# Side-chain substitutions in a minibinder for a helix-turn-helix regulator

The surface covered by the binder was mostly helical, with a stretch of aromatic and aliphatic side chains beside a more polar, charged region. It belonged to a helix-turn-helix transcriptional regulator from Eubacteriales, and the sequence used may be one domain of that protein.

Target sequence: MKYLHRLARNIKSLRAIHALTQEDLSLNTEISLSVLRELEHGRGNPTLSTLERLADGLDVDLSSLLAENCKLHIMDVYLPLFKQLNGFQSLSPENQAAAIQSFSDFIKIVFKTQQH

Starting binder, 94 residues: KIEEIKEKIDKLAKNPKIKKAKDKIEEEMNKKIEETKKKLDEDDPENKELIEILKEQAIMALAFNLSMFVIYNSDDDDDEETEEAVKLMRVLKQ

Predicted starting complex, target first:
């Protein structure tokens, strides 16, 4: 099932970005832990309501949750934290841009592997 | 904060599979930092500061990539390594 596989991958990735366990996500969405675990294993038959609760709990649009190339919003979450590094603000604008580009490249390394 | 991140990375890397992933990620980032250093006049104080920031951001990026590797390859949140990976992500977000 193409969309169940995508959903499983996207749930795992998005909750990890938000630092959520399966139990945390279950509580936040009011989806039972057993249903959530089935979905992360690429199984189940979720209702539209269940998918909407997942999208809300993971802070994405429903279409993103089912997409092959889900927007993970990694930089939205982590760029402000990078800018807090000591010495970043004293860099020239050109060097700040270079550092931001380098951070973007580095933080995405695990997603470069096209495995499975 | 950076020191806490390093400690949690080391704890995760006690597992050989996680250690192997860490070493691969570090190798790729270090190659890019060395390529950047070759393009810069290393005697310029502003370039030295940029290089130090690149090294610090690499530690943060390592923590993120390693935590994602652990969580993505887990079946469920039932093992100690997955719990430690979520804790590391929480430290990153603080």
């Amino acid at each position: 099932m193409k969309y169940l596989h995508r959903l499983a991958r996207n749930i795992k990735s998005l909750r990890a970005i938000h630092a959520l366990t399966q139990e945390d996500l279950s509580l936040n969405t009011e989806i039972s832990l057993s249903v959530l675990r089935e979905l992360e294993h690429g199984r189940g038959n979720p209702t539209l309501s269940t998918l909407e609760r997942l999208a809300d709990g993971l802070d994405v649009d429903l279409s993103s949750l089912l997409a092959e190339n889900c927007k993970l919003h990694i930089m939205d979450v982590y760029l402000p934290l990078f800018k807090q590094l000591n010495g970043f603000q004293s860099l020239s604008p050109e060097n700040q841009a270079a550092a931001i580009q380098s951070f973007s490249d580095f933080i995405k390394i695990v997603f470069k592997t096209q495995q499975h | 904060k950076i020191e806490e991140i390093k400690e949690k990375i080391d704890k995760l890397a006690k597992n050989p599979k996680i250690k192997k992933a860490k070493d691969k990620i570090e190798e790729e980032m270090n190659k890019k930092i060395e390529e950047t250093k070759k393009k810069l006049d290393e005697d310029d104080p502003e370039n030295k500061e940029l290089i130090e920031i690149l090294k610090e951001q690499a530690i943060m990026a390592l923590a993120f990539n390693l935590s994602m590797f652990v969580i993505y390859n887990s079946d469920d949140d039932d093992d100690e390594e997955t719990e430690e990976a979520v804790k590391l992500m929480r430290v990153l977000k603080q």

All structures and binding effects described here were computed, and none was measured. Each round altered the template, meaning the best design so far, and was judged against it. Substitutions were always in the binder.

## Round 1: Glutamate in place of Tyr72

Tyr72, on binder helix 3, lay against target Arg9. With glutamate there, predicted binding was about the same, and the template stayed. The new side chain hydrogen-bonded to target Ser13 and formed a salt bridge with target Lys71, so polar contacts may have made up for the lost ring.

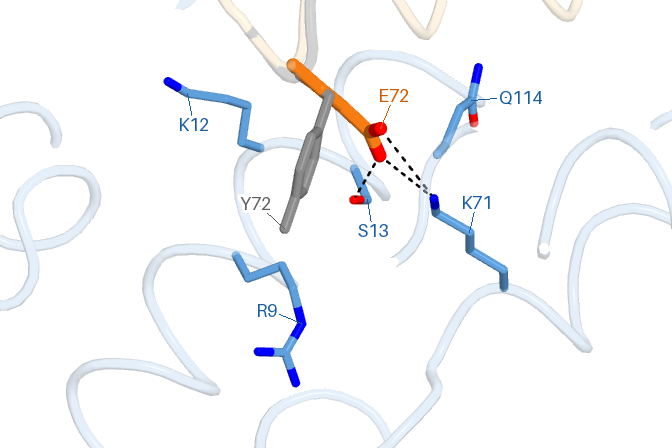
Glutamate (orange) in place of Tyr72 (gray), with target Arg9, Ser13 and Lys71 in blue. Each close-up shows one of several predicted models, with close polar atoms joined by dashes; only those that persist from model to model count as bonds in the text.

## Round 2: Lysine in place of Ile25, aspartate in place of Glu46, isoleucine in place of Phe64

Ile25, on helix 2, touched target Ile109. On helix 3, Glu46 hydrogen-bonded to target Ser92, and Phe64 sat among target Ile17, Ile74, Tyr78, Ile107 and Phe111.

The combination was predicted to improve binding and became the template. Lys25 bonded to the backbone of target Val110, Asp46 kept Ser92 while adding a hydrogen bond to target Asn95, and Ile64 still met target Ile74, Tyr78 and Phe111. The added polar contacts may have helped, though no substitution was tested alone.

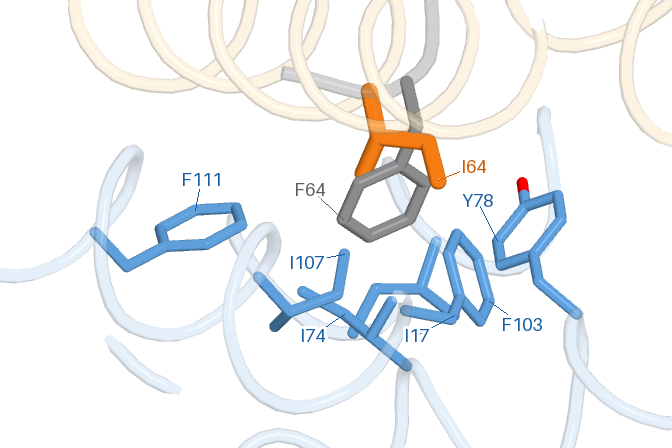
Isoleucine in place of Phe64, with target Ile17, Ile74, Tyr78 and Phe111.

## Round 3: Phenylalanine in place of Ala61, alanine in place of Lys93

Ala61, on helix 3, rested against target Phe106 and Val110, while Lys93, on helix 4, lay along target His18 and Tyr78. This pair was expected to reduce affinity sharply and was dropped.

Phe61 reached target Phe103, Phe106 and Ile107, but Ala93 made almost no contact. The ring may have crowded a close helix pairing, or the lysine's long chain may have been missed.

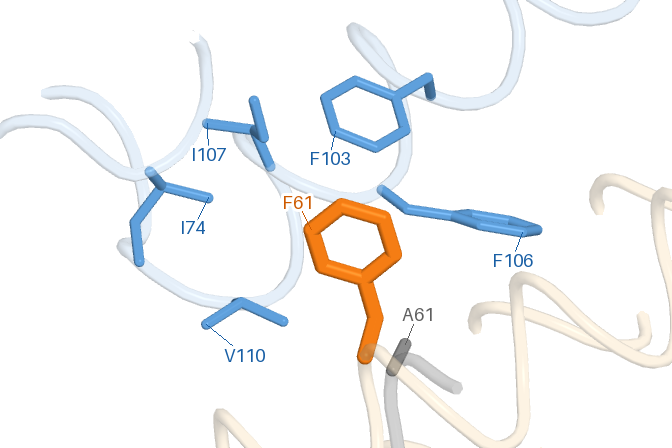
Phenylalanine in place of Ala61, with target Phe103, Phe106, Ile107 and Val110.

## Round 4: Lysine in place of Leu50, leucine in place of Met60

On helix 3, Leu50 nestled against target Leu91, Asn95 and Ala99, whereas Met60 only grazed target Phe82 and Phe103. The variant ranked far worse, leaving the template unchanged.

Lys50 retained only Asn95, and Leu60 touched target Leu85. Losing leucine's fit in a largely nonpolar site was a plausible cause, although Leu60 could have contributed.

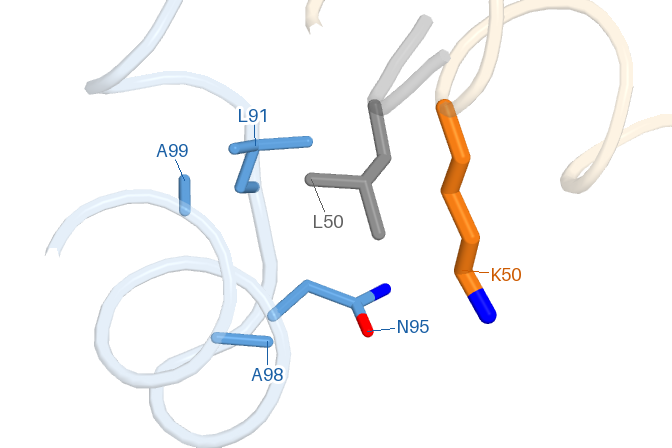
Lysine in place of Leu50, with target Leu91, Asn95 and Ala99.

## Round 5: Phenylalanine in place of Gln57

Gln57, midway along helix 3, lay among target Phe82, Phe103 and Phe106 and hydrogen-bonded to the backbone of target Ala99 and Phe103. The substitution made little difference to expected affinity and was not kept.

Phe57 contacted the same rings, plus target Phe88 and Ala99. Extra nonpolar packing apparently offset the lost hydrogen bonds.

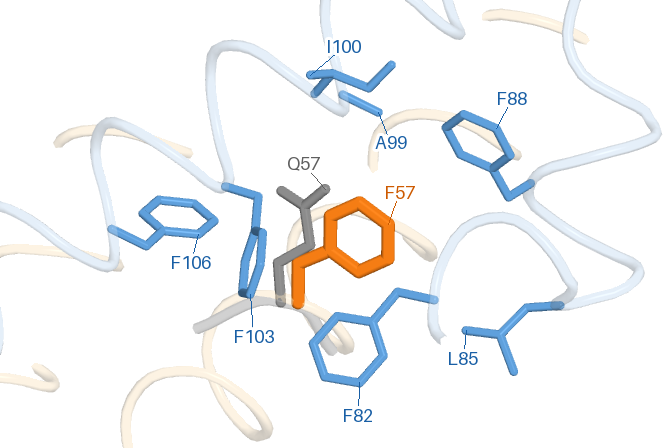
Phenylalanine in place of Gln57, with target Phe82, Phe88, Phe103 and Phe106.

## Round 6: Leucine in place of Glu81

Glu81, on helix 4, had no lasting contact with the target. Leucine here was expected to enhance affinity, and it entered the template.

Leu81 made no lasting contact either. Elsewhere, binder Lys25 switched from target Val110 to Thr113, and binder Leu54 met target Ala99. Leucine may have stabilized its own helix, but the contacts did not explain the gain.

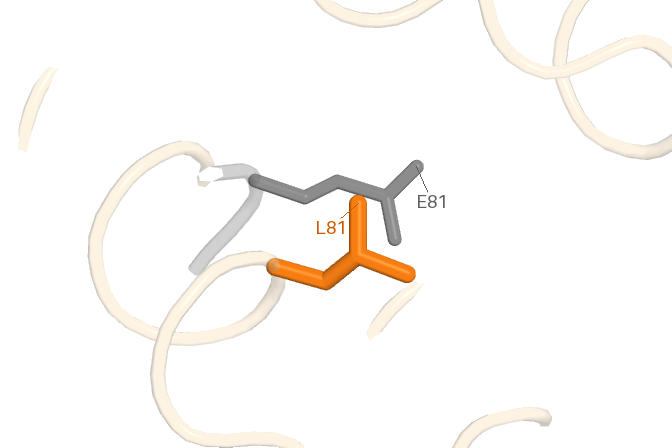
Leucine in place of Glu81, with the old binder laid onto the new pose and no target residue near enough to draw.

## Round 7: Histidine in place of Asp79, leucine in place of Arg90, phenylalanine in place of Lys93

All three lay on helix 4. Asp79 hydrogen-bonded to target His41, Arg90 bonded to the backbone of target Ala19 and paired with target Asp24, and Lys93 touched target Ala19 and Tyr78. Together the substitutions were predicted to impair binding severely, and they were discarded.

His79 lost its hold on the target and Leu90 scarcely reached Ala19, while Phe93 met target Val77, Tyr78 and Leu81. The new packing seemingly could not replace the polar contacts.

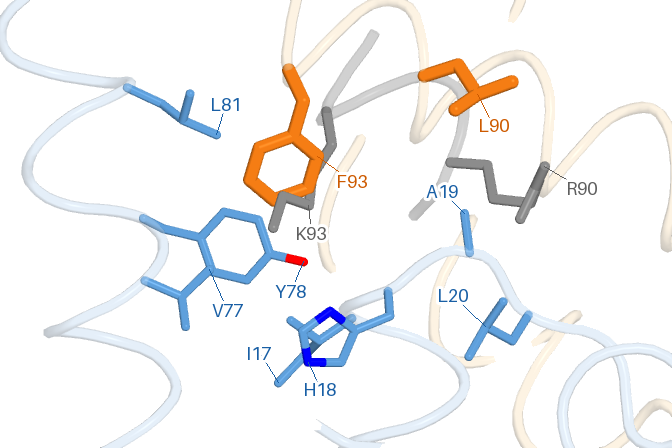
Phenylalanine in place of Lys93 and leucine in place of Arg90, with target Ala19, Val77, Tyr78 and Leu81.

## Round 8: Phenylalanine in place of Tyr72

In this template, Tyr72 touched target Arg9, Ser13 and Gln114. Without its hydroxyl, the design ranked about the same, so tyrosine remained. Phe72 kept only Arg9. Taken with the glutamate result, this suggested an undemanding position.

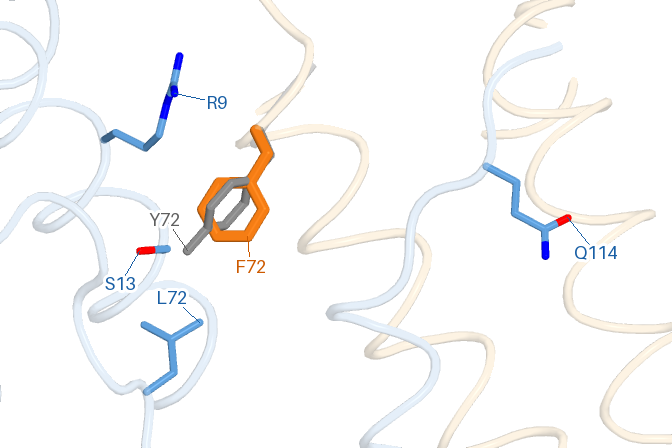
Phenylalanine in place of Tyr72, with target Arg9, Ser13 and Gln114.

## Round 9: Leucine in place of Ile53, leucine in place of Ile64, glutamine in place of Leu92

On helix 3, Ile53 covered target Phe82, Gly87, Phe88 and Leu91, and Ile64 met target Ile74, Tyr78 and Ile107. Leu92, on helix 4, also touched that tyrosine. The variant was predicted to bind much worse and was set aside.

Leu53 kept only Phe88, Leu64 lay against target Tyr78 and Phe111, and Gln92 barely reached the target. Thinner packing around Tyr78 may have mattered, but the individual effects could not be separated.

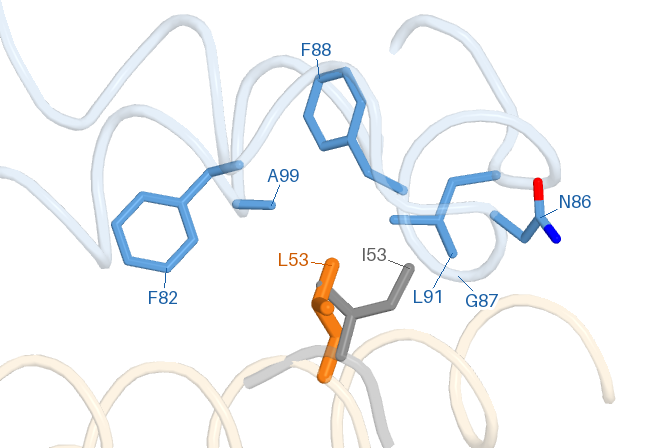
Leucine in place of Ile53, with target Phe82, Gly87, Phe88 and Leu91.

## Round 10: Methionine in place of Leu50, asparagine in place of Glu83, phenylalanine in place of Leu92

Leu50 contacted target Leu91, Asn95 and Ala99. On helix 4, Glu83 formed a salt bridge with target Arg15, and Leu92 touched target Tyr78. A large drop in affinity was expected, and the template stood.

Met50 traded Ala99 for target Ala98, Asn83 lost the salt bridge, and Phe92 stayed on Tyr78. Either the missing charge pair or a poorer nonpolar fit could have been responsible.

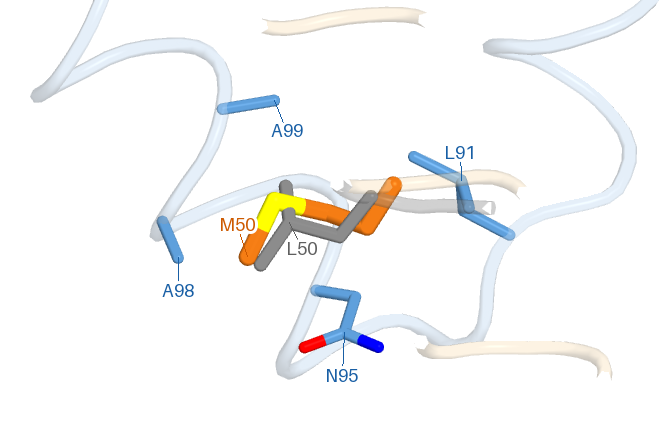
Methionine in place of Leu50, with target Leu91, Asn95, Ala98 and Ala99.

## Round 11: Glutamine in place of Glu56

Glu56, on helix 3, just brushed target Leu85. Removing its charge left predicted binding essentially unchanged, and the substitution was not adopted. Gln56 skimmed target Leu85 and Asn86, consistent with a rim position that contributed little.

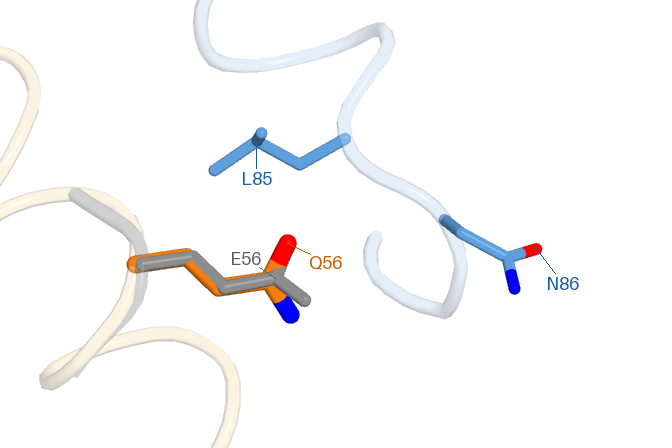
Glutamine in place of Glu56, with target Leu85 and Asn86.

## Round 12: Arginine in place of Phe69, tyrosine in place of Thr82

Phe69, on helix 3, leaned on target Thr113, and Thr82, on helix 4, on target Lys12. The pair ranked far below the template and went no further.

Arg69 hardly touched the target, while Tyr82 hydrogen-bonded to target Arg15. The tyrosine's bulk or the arginine's charge may have been poorly accommodated; the contacts gave no clear answer.

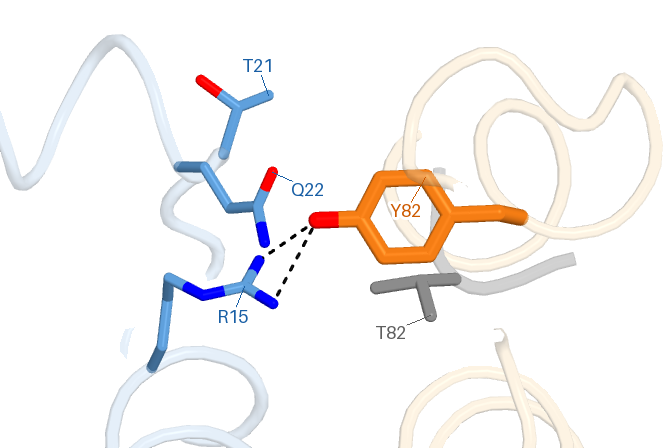
Tyrosine in place of Thr82, with target Arg15, Thr21 and Gln22 and the old binder laid onto the new pose.

## Round 13: Threonine in place of Ile53, tyrosine in place of Phe69

Ile53 spanned target Phe82, Gly87, Phe88 and Leu91, and Phe69 touched target Thr113. Expected affinity hardly moved, and neither substitution was retained.

Thr53 held only Phe82, and Tyr69 had no stable partner. Neither the broad packing of Ile53 nor the Thr113 contact therefore seemed essential. Threonine shares isoleucine's beta-branching, which might explain its tolerance.

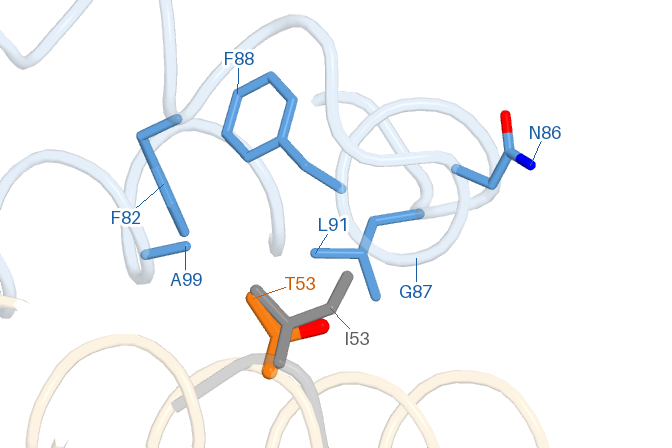
Threonine in place of Ile53, with target Phe82, Gly87, Phe88 and Leu91.

## Round 14: Glutamine in place of Asp76, alanine in place of Arg90

Asp76, in the loop before helix 4, hydrogen-bonded to target His5, paired with target Lys12 and touched target His41. Arg90 engaged target Ala19, Thr21 and Asp24. The variant was predicted to bind about as well as the template, which was kept.

Gln76 made no steady contact and Ala90 almost none. Exposed salt bridges often add little because they compete with water. Losing Arg90's contacts thus seemed insufficient to explain round 7.

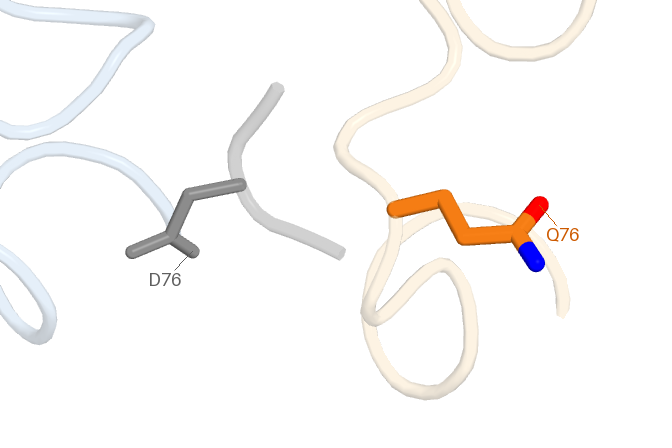
Glutamine in place of Asp76, with the old binder laid onto the new pose and no target residue within drawing range.

## Round 15: Arginine in place of Ile71, leucine in place of Asp79, leucine in place of Arg90

Ile71, late in helix 3, lay against target Lys12 and Ser13. Asp79 bonded to target His41, and Arg90 to target Ala19 and Asp24. This design ranked far worse and was rejected.

No reliable pose emerged, so new contacts could not be read. Arginine might have been repelled by target Lys12, and leucine could not have supplied Asp79's hydrogen bond.

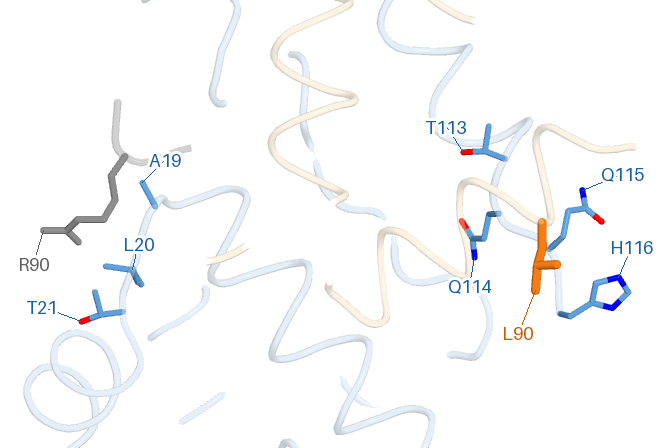
Leucine in place of Arg90, with the variant laid onto the earlier design's pose near target Ala19, Leu20 and Thr21.

## Round 16: Isoleucine in place of Leu50, glutamine in place of Ile71, glutamate in place of Arg90

Leu50 sat against target Leu91, Asn95 and Ala99, Ile71 against target Lys12 and Ser13, and Arg90 beside target Asp24. The three substitutions were predicted to impair binding greatly and were not carried forward.

The model could not place this binder with confidence. Glu90 might have been repelled by target Asp24, or the altered shapes at binder positions 50 and 71 might have fitted poorly.

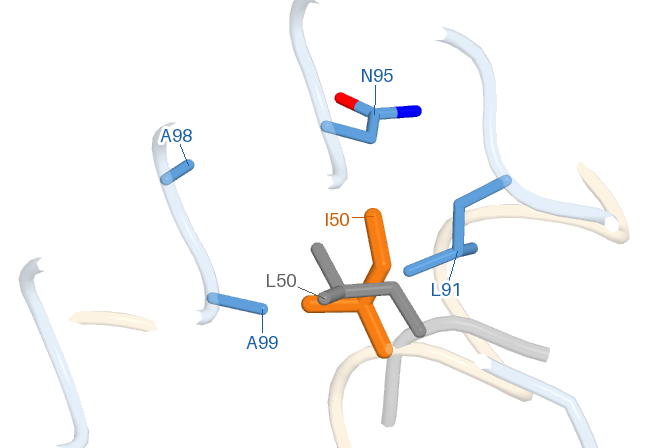
Isoleucine in place of Leu50, with target Leu91, Asn95 and Ala99.

## Round 17: Leucine in place of Met29, valine in place of Met68

Met29, on helix 2, touched target Phe106 and Ile109. Met68, on helix 3, reached target Ser13, Ile17, Leu72 and Val110. The resulting design was predicted to bind better and took over as the template.

Leu29 added target Val110, while Val68 settled against target Ile17, Leu72 and Phe111. Branched side chains have less freedom to lose on binding than methionine, which may have suited these nonpolar sites. The credit belonged to the pair.

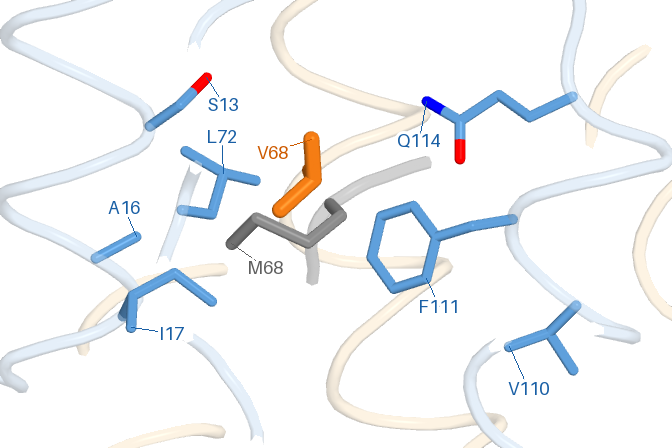
Valine in place of Met68, with target Ile17, Leu72, Val110 and Phe111.

## Round 18: Histidine in place of Asp77

Asp77, in the loop, rested on target His41. Histidine ranked about level with it, so the template held. His77 kept that contact and hydrogen-bonded to target Arg43, suggesting that the position did not require a negative charge.

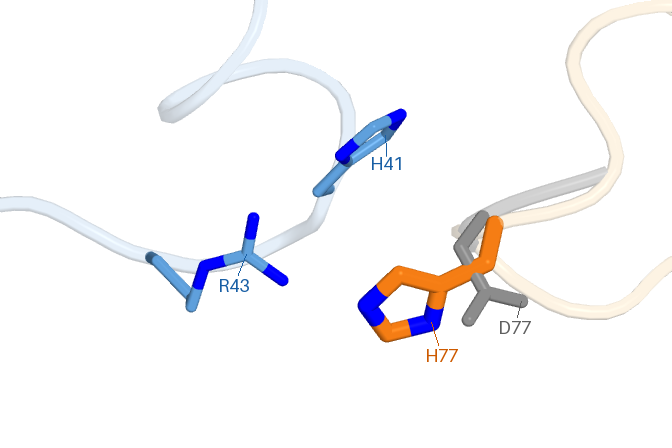
Histidine in place of Asp77, with target His41 and Arg43.

## Round 19: Threonine in place of Asp79

Asp79, at the start of helix 4, touched and hydrogen-bonded to target His41. Threonine there was expected to reduce affinity greatly, and aspartate stayed.

Thr79 had no steady target contact. This lone substitution showed that the position mattered, probably through the His41 bond or by supporting the start of the helix. It also offered an explanation for rounds 7 and 15, which both removed Asp79.

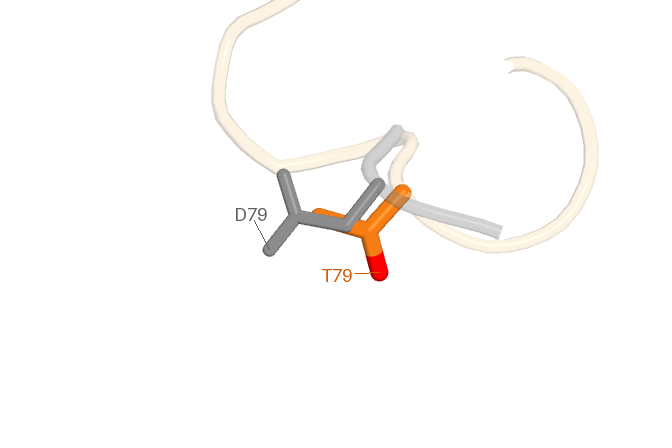
Threonine in place of Asp79, with the old binder laid onto the new pose and no target residue close enough to show.

## The resulting design

The best design came from round 17 and carried Lys25, Leu29, Asp46, Ile64, Val68 and Leu81. It ranked far better than the starting binder, and its interface was predicted with confidence.

Final sequence: KIEEIKEKIDKLAKNPKIKKAKDKKEEELNKKIEETKKKLDEDDPDNKELIEILKEQAIMALAINLSVFVIYNSDDDDDELTEEAVKLMRVLKQ

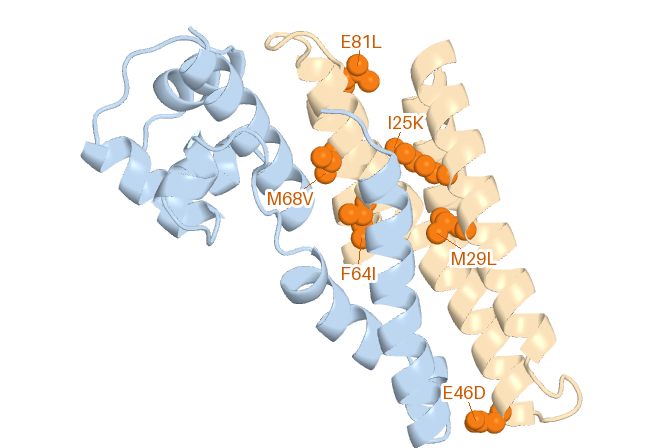
The whole final complex, with the target pale blue, the binder pale orange and the side chains that differ from the start as orange spheres.

## What the target wanted from a binder

The predictions favored moderately sized aliphatic side chains along the nonpolar surface: binder Leu29 against target Phe106, Ile109 and Val110, and binder Ile64 and Val68 against the patch around target Phe111. Among the target's phenylalanines, binder position 57 accepted glutamine or an aromatic ring. Leucine was preferred at binder position 81, although it lay away from the target.

Among polar residues, the predictions most clearly favored binder Asp79 facing target His41. Binder Asp46, bonded to target Ser92 and Asn95, arrived in a favorable combination, as did Lys25 beside target Val110. Binder positions 56, 72 and 77 tolerated the substitutions tried, as did 76 and 90 when changed together to glutamine and alanine.

The clearest thing to avoid was replacing Asp79. The predictions also favored keeping binder Leu50, the small Ala61, Ile71, Thr82, Glu83, Leu92 and Lys93, since every variant that altered them ranked far worse. Those variants all carried several substitutions, so the case for each residue remained tentative.